# Antibody variants against an ASCH domain-containing protein

The target is a bacterial ASCH domain-containing protein: MMKFSKEYSKLTKKRFTTIRKNTRRYKPESIYDIITPKQKFRARIISREYITKKDITDFIALYDADCFYKRELIELLEKWYGEHFDDFVLITLERIDE

The starting Fv (heavy chain H: and light chain L:, each numbered sequentially) is: VH: QVQLQESGPGLVKPSETLSLTCTVSGFSVSFYPLHWVRQAPGKGLEWLGVISFIGKTDYNTPFTSRLTISVDTSKNQFSLKLSSVTAADTAVYYCARGYEGALDHWGQGTLVTVSS VL: EIVLTQSPDFQSVTPKEKVTITCRASQSVKTYLHWYQQKPDQSPKLLIKHASTLESGIPSRFSGSGSGTDFTLTINSLEAEDAATYYCQQDNSRPFTFGQGTKLEIK

Predicted structure:
């Protein structure tokens, strides 16, 4: 399962992204339960892309995390994973209509 | 060529609502945070607020009760409404594009005078 | 709210001289500090972003330095066209704030 701490605007879309630490999880075609404060639904991983904080753009920060600027998202990732951690994946998910 | 252009009435009566539109070309409002800044005659720059294409806003503290910024992605425009204006709201109003926390492109500005 | 205080408020300078303008923040803004030039009757123009990065198209005589609370804009060998008001701006936290401005005039 994947948990989201708030109702990000991306979660209303058919396809949406999440940035997670790079682990052996999150393989393409895998199906995950998506848990938010108000919702539970299923989604399938469409793609998985290795990224570092340097790859984060204002565009990604806006679409992925409802931030105005990349620095805001970078600060959140550093709060969650530590200032020196830089091994992430950008996961694209597609909502499963049930 | 990135361009921003403010438009709207140059004269507004006290207690009414100041309304401006910024028309954007050379980029999409969907890709950048969009800002409003004003400058009273002979004075410095004052940041008013920011909007993203999803409608998320953040306003400077003195304006939180009077200011509304909105975006129309289909027209590639964003706008400002400032209610209950007084003479203190007389200023040149600028729209600007945000990039990594800087304001990298500005409109030419439009003077709005609040007068009876 | 972070207050930015510029020095000097006004300076009359001779062409070809080196000019230094300072911006002091009321608390650390790290490197999230930008500089703008505003000529009379024109909109502001971005010169320097993130304390020291020169914006594309800006002459190399402009440079920026500093971090934390103390920042400097430098104009090496002032040109007549550099007569303007200069502003610093921080984005370390919202609300974004500007310094009060530094007006440069040519002697």
């Amino acid at each position: 399962m994947m948990k989201f701490s708030k109702e990000y605007s991306k979660l209303t879309k058919k396809r949406f992204t999440t940035i997670r630490k790079n682990t052996r999880r999150y393989k393409p075609e895998s199906i995950y339960d998506i848990i938010t404060p108000k919702q539970k639904f299923r989604a399938r991983i469409i793609s998985r892309e290795y990224i570092t904080k340097k790859d984060i753009t204002d565009f990604i920060a806006l679409y992925d995390a409802d931030c105005f600027y990349k620095r805001e998202l970078i600060e959140l990732l550093e709060k969650w994973y530590g200032e020196h951690f830089d091994d992430f994946v950008l996961i694209t998910l597609e909502r499963i209509d049930e | 060529q990135v361009q921003l252009q403010e438009s709207g009435p140059g004269l507004v009566k006290p207690s009414e609502t100041l309304s401006l539109t910024c028309t954007v070309s050379g980029f999409s409002v969907s890709f950048y945070p969009l800002h409003w800044v004003r400058q009273a005659p002979g004075k410095g720059l004052e940041w008013l607020g920011v909007i993203s294409f999803i409608g998320k806003t953040d306003y400077n503290t003195p304006f939180t009760s009077r200011l509304t910024i909105s975006v129309d992605t289909s027209k590639n425009q964003f706008s400002l409404k400032l209610s209950s204006v007084t003479a203190a709201d007389t200023a040149v109003y600028y729209c600007a594009r945000g990039y990594e926390g800087a304001l990298d492109h500005w409109g030419q500005g439009t003077l709005v005078t609040v007068s009876s | 709210e972070i207050v930015l205080t510029q020095s000097p408020d006004f300076q009359s300078v001779t062409p070809k001289e080196k000019v230094t303008i300072t911006c002091r923040a009321s608390q650390s803004v790290k490197t999230y500090l930008h500089w703008y030039q505003q000529k009379p009757d024109q909109s502001p123009k971005l010169l320097i972003k993130h304390a020291s990065t020169l914006e594309s198209g800006i002459p190399s005589r402009f440079s920026g330095s500093g971090s934390g609370t103390d920042f400097t804009l430098t104009i090496n060998s002032l040109e007549a066209e550099d007569a303007a008001t200069y502003y610093c701006q921080q984005d370390n936290s919202r609300p974004f704030t500007f310094g009060q401005g530094t007006k440069l005039e040519i002697k």

All structures are modeled, and every effect on binding is an estimate untested by experiment.

## Trial 1: S to Y at position H:52

Problem. What does a large aromatic ring do at this CDR-H2 position?

Solution. Predicted affinity falls. H:S52 nestles against target L62 and F68, whereas the tyrosine variant cannot be placed reliably. A rigid ring may not fit there.

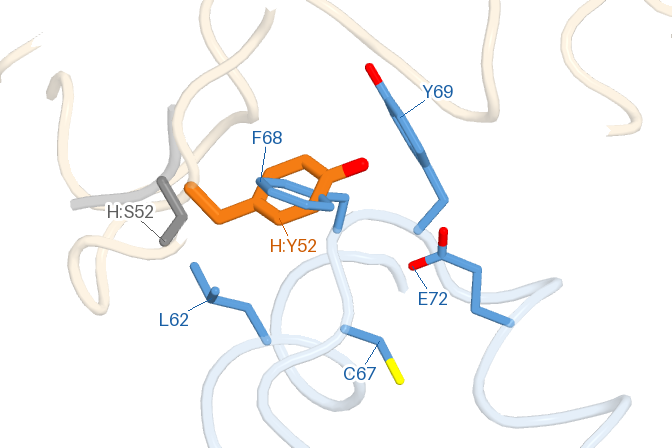
S to Y at H:52 on the earlier pose, with the old side chain gray, the new orange, and target L62, F68 and neighbors blue. Here and below, any dashes link polar atoms that lie close in one sampled model; the text follows the consensus of the predictions, so the two can differ.

## Trial 2: T to Y at position H:57

Problem. How does tyrosine fare farther along that loop?

Solution. Predicted binding is essentially unchanged. Both residues only graze target F68, so the starting sequence remains the working design.

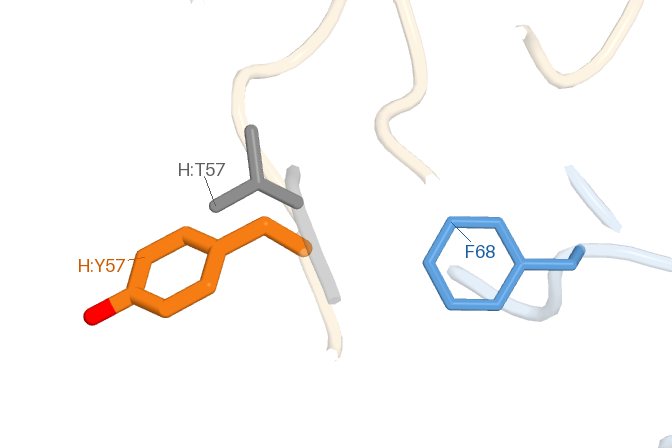
T to Y at H:57, with target F68.

## Trial 3: N to D at position L:92, R to T at position L:94

Problem. What follows from making CDR-L3 more negative?

Solution. The pair is expected to hurt. Beforehand, L:N92 brushes target R71, while L:R94 rests on target F68 and forms a salt bridge with E72. The variant's pose is uncertain, and neither mutation can be singled out.

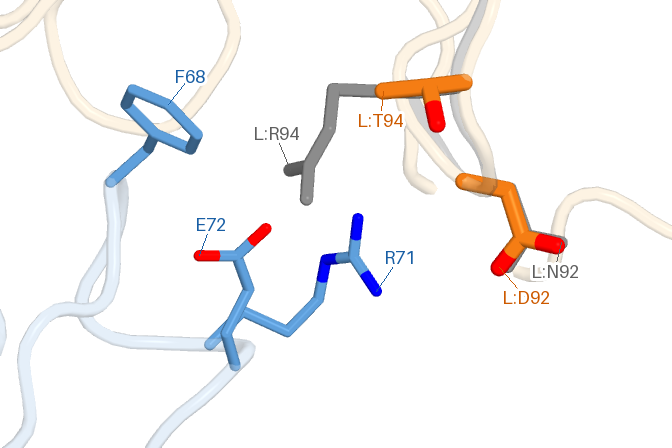
N to D at L:92 and R to T at L:94 on the earlier pose, with target F68, R71 and E72.

## Trial 4: F to Y at position H:53, F to W at position L:96

Problem. What happens when two aromatic side chains grow?

Solution. Predicted affinity rises sharply, and this becomes the working design. H:Y53 keeps the packing against target L62 and Y63, while L:W96 lies against target Y69, which L:F96 hardly reaches. Elsewhere, H:K56 gains a hydrogen bond to the target D66 backbone, and H:D58 loses its packing on target F68. The larger indole may fill space beside Y69, but the mutations are not tested separately.

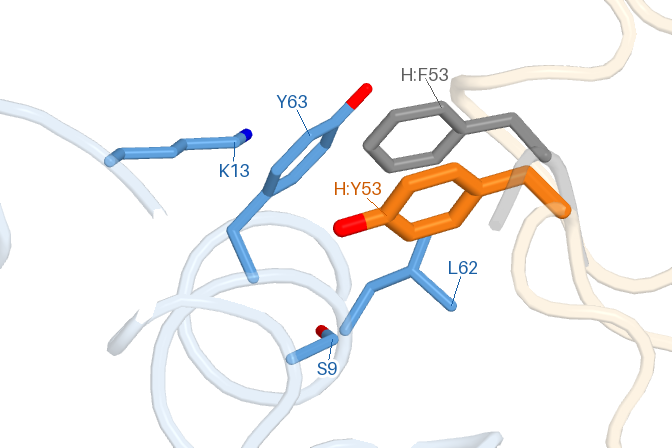
F to Y at H:53, with target S9, K13, L62 and Y63.

## Trial 5: K to I at position H:56

Problem. How does a branched hydrophobic residue compare with this CDR-H2 lysine?

Solution. Predicted binding is weaker. H:I56 touches target D66 but gives up the hydrogen bond to its backbone and the packing on F68. Neighbors gain contacts with target L62 and F68, while CDR-H1 loses contacts with F59 and Y63. Losing lysine's hydrogen-bond donor plausibly contributes.

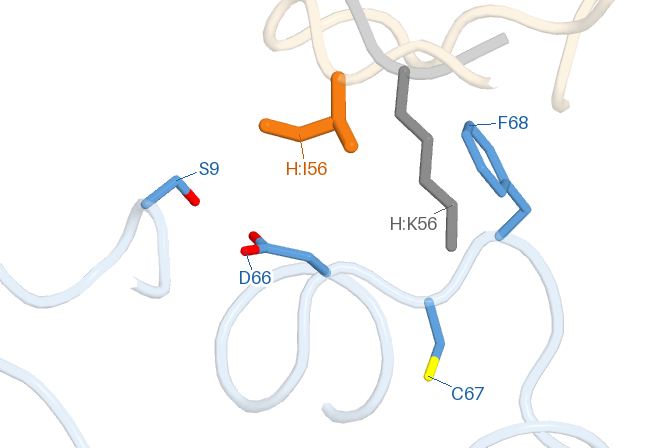
K to I at H:56, with target S9, D66, C67 and F68.

## Trial 6: E to N at position H:100, A to M at position H:102

Problem. What if CDR-H3 sheds a charge and adds bulk?

Solution. The calculation disfavors the pair. H:E100 forms a salt bridge with target K70 and a backbone hydrogen bond with target D58; H:N100 makes neither. H:M102 merely skims target Y69, which probably offers little compensation.

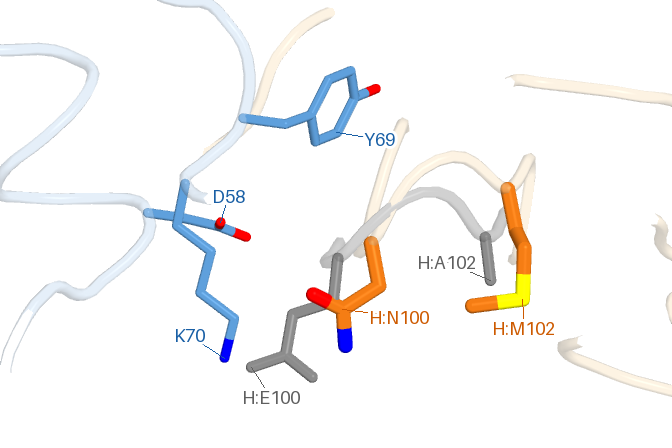
E to N at H:100 and A to M at H:102, with target D58, Y69 and K70.

## Trial 7: F to K at position H:31, E to D at position H:100

Problem. What comes of a CDR-H1 lysine combined with a shorter CDR-H3 acid?

Solution. They are predicted to diminish binding. H:K31 retains packing on target F59 but not Y63. H:D100 keeps the backbone hydrogen bond, yet loses the bridge to target K70 and brings its charge near acidic target D58. This suggests that reach matters as well as charge.

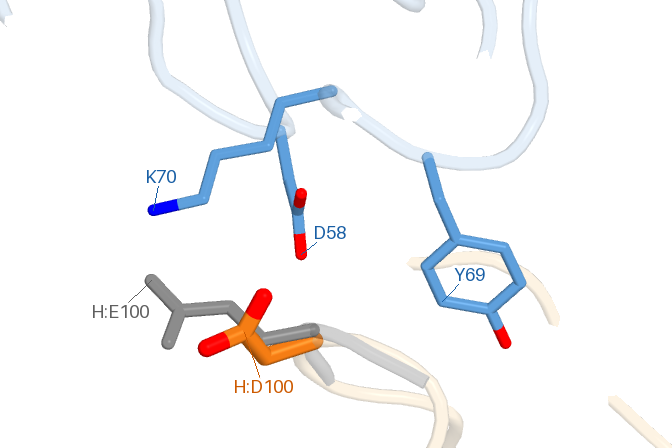
E to D at H:100, with target D58, Y69 and K70.

## Trial 8: G to M at position H:98, G to V at position H:101, Y to D at position L:32

Problem. Suppose two CDR-H3 glycines gain side chains and a CDR-L1 ring becomes an acid. What results?

Solution. Predicted affinity falls steeply. In the working design, both glycines lightly touch target Y69, and L:Y32 leans on target R71. No dependable pose emerges for the variant, so crowding and lost aromatic packing are only possible explanations.

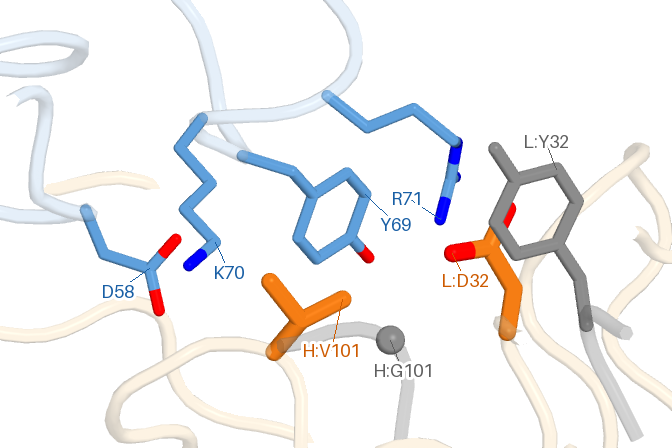
G to V at H:101 and Y to D at L:32, with target D58, Y69, K70 and R71.

## Trial 9: K to S at position H:56, E to W at position H:100, Y to Q at position L:32

Problem. How does the design respond to mutations in three loops?

Solution. Predicted binding is much weaker. The original residues engage target D66, K70 and R71, respectively. Removing that chemistry together is a likely cause, although the variant's placement is too uncertain to show its contacts.

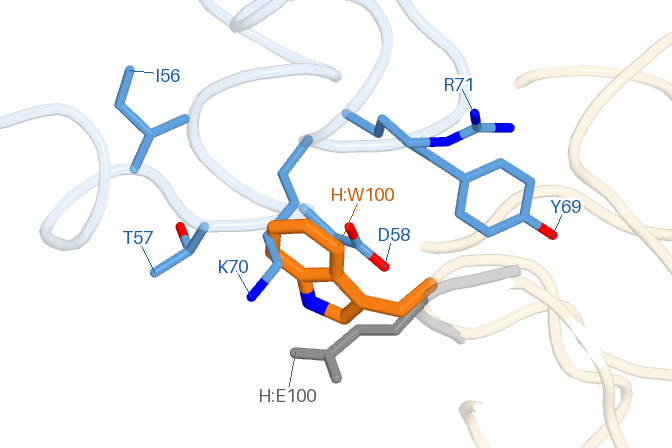
E to W at H:100 on the earlier pose, with target residues including D58, Y69, K70 and R71.

## Trial 10: N to K at position L:92

Problem. What does an added positive charge do in CDR-L3?

Solution. It is expected to help, and L:K92 joins the working design. Both residues make a backbone hydrogen bond with target R71, so the contacts do not explain the gain. Attraction to nearby target acids is one possibility.

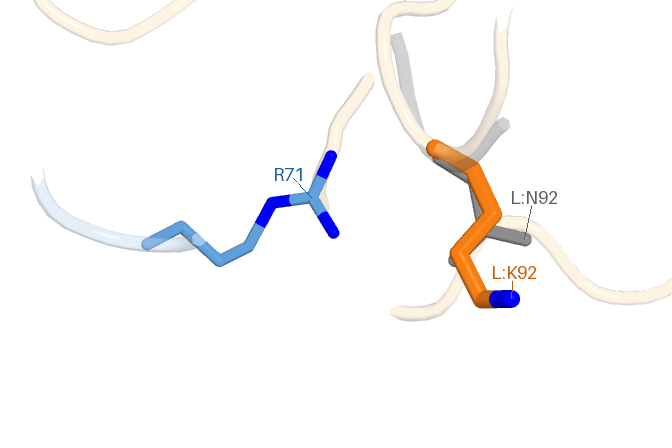
N to K at L:92, with target R71.

## Trial 11: F to N at position H:31, Y to E at position H:99

Problem. What if polar side chains replace two heavy-chain rings?

Solution. The calculation strongly disfavors this. H:F31 sits against target F59 and Y63, whereas H:N31 holds no lasting contact. Position H:99 stays peripheral. Backbone hydrogen bonds with target D66 and D58 also disappear, though L:K30 gains a salt bridge with target E75. Uncovering the aromatic patch probably contributes.

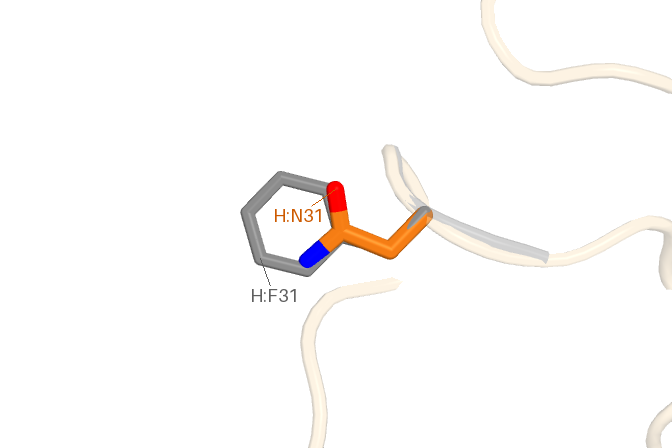
F to N at H:31, with the old binder laid onto the new pose.

## Trial 12: H to M at position H:35, E to K at position H:100, G to I at position H:101

Problem. How does a charge reversal fare alongside two hydrophobic mutations?

Solution. The combination is expected to hurt greatly. H:M35 loses histidine's hydrogen bond to target Y69, and the bridge to target K70 vanishes. The pose shifts, with H:K100 and H:I101 meeting target R71. Repulsion between H:K100 and target K70 may encourage that movement.

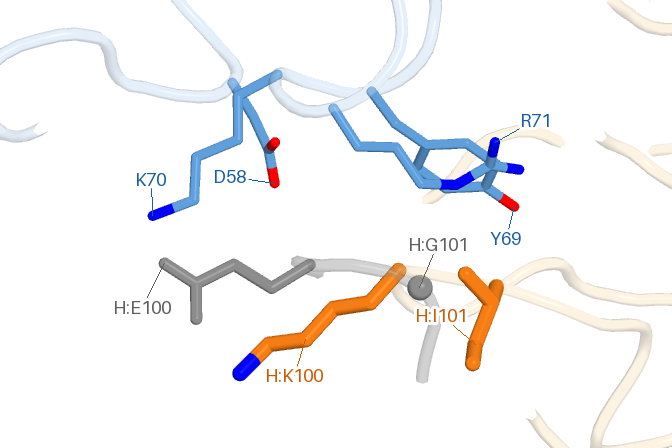
E to K at H:100 and G to I at H:101, with target D58, Y69, K70 and R71.

## Trial 13: R to S at position L:94

Problem. What happens when a small polar residue replaces this CDR-L3 arginine?

Solution. Predicted affinity holds about steady, and the working design keeps arginine. Serine gives up packing on target F68 and the bridge to E72. Meanwhile, L:K92 gains a bridge to target E75, which may compensate despite its approach to positive R71.

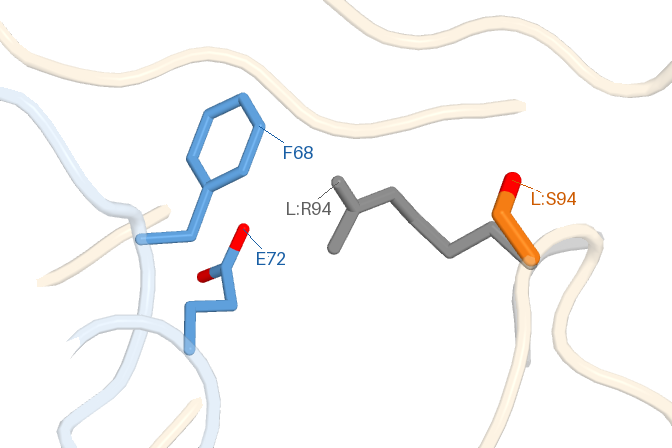
R to S at L:94, with target F68 and E72.

## Trial 14: S to M at position H:52, Y to W at position L:32, R to Y at position L:94

Problem. What do a methionine and two new aromatic residues do together?

Solution. They are predicted to boost binding, and all three enter the working design. H:M52 extends beyond target F68 to L62, D66 and C67; its flexibility may let it fit where tyrosine seemingly cannot. L:W32 still rests on target R71. L:Y94 maintains packing on target F68 and trades the E72 salt bridge for packing and a hydrogen bond. L:K92 also pairs with target E75. No single mutation can take the credit.

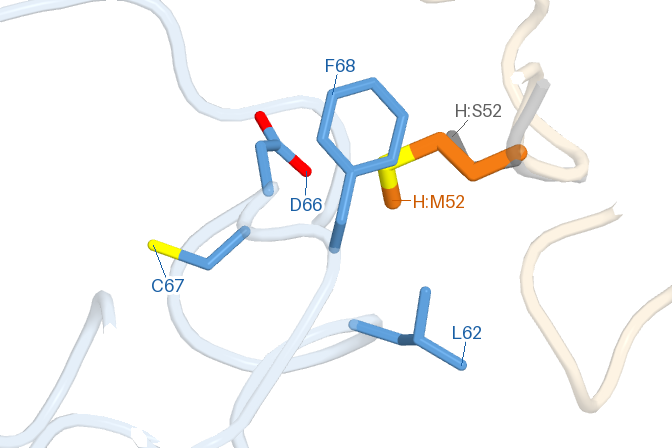
S to M at H:52, with target L62, D66, C67 and F68.

## Trial 15: I to Q at position H:51, D to K at position H:58, G to L at position H:98

Problem. What results from two CDR-H2 mutations plus a CDR-H3 leucine?

Solution. Predicted binding is far weaker. Beforehand, H:D58 lies against target F68, H:I51 grazes it, and H:G98 brushes target Y69. The variant has no trustworthy pose. Crowding at H:98 would also fit trial 8, but neither trial isolates it.

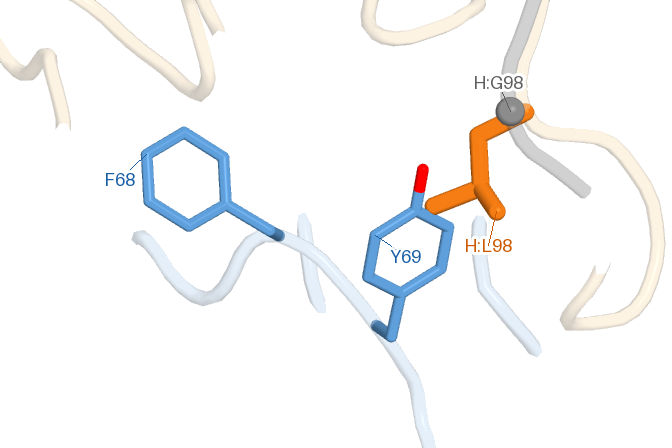
G to L at H:98 on the earlier pose, with target F68 and Y69.

## What this target wants from a binder

The best design combines the mutations of trials 4, 10 and 14, with predicted binding far stronger than at the start: VH: QVQLQESGPGLVKPSETLSLTCTVSGFSVSFYPLHWVRQAPGKGLEWLGVIMYIGKTDYNTPFTSRLTISVDTSKNQFSLKLSSVTAADTAVYYCARGYEGALDHWGQGTLVTVSS VL: EIVLTQSPDFQSVTPKEKVTITCRASQSVKTWLHWYQQKPDQSPKLLIKHASTLESGIPSRFSGSGSGTDFTLTINSLEAEDAATYYCQQDKSYPWTFGQGTKLEIK

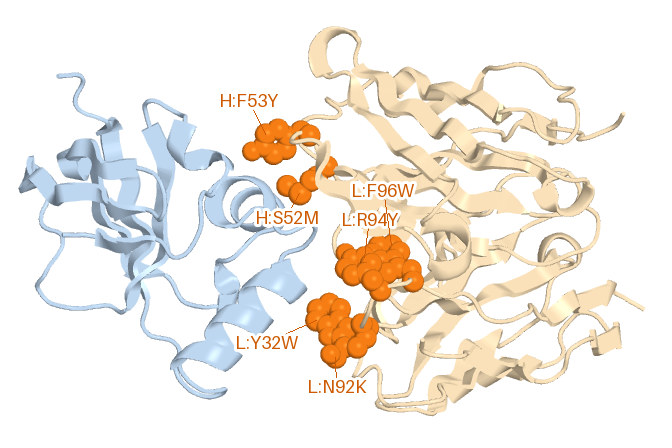
The final complex, with the target pale blue, the binder pale orange, and side chains that differ from the start as orange spheres.

The predictions favor covering the target's hydrophobic surface. Rings at H:31 and H:53 meet target F59, L62 and Y63, while H:P33, H:V50 and flexible H:M52 surround target F68. Target Y69 takes packing from L:W96 and a hydrogen bond from H:H35.

Around that surface, they favor polar partners with enough reach: H:E100 for target K70, H:K56 for the target D66 backbone, and L:K92 near target E75. Target R71 pairs with acidic L:D91 and a ring at L:32. Positions H:57 and L:94 appear more tolerant.

The calculations argue against tyrosine at H:52 and isoleucine at H:56. With less certainty, because the mutations come in groups, they also discourage removing the rings at H:31 or L:32, shortening or replacing the acid at H:100, and adding bulk at glycines H:98 and H:101.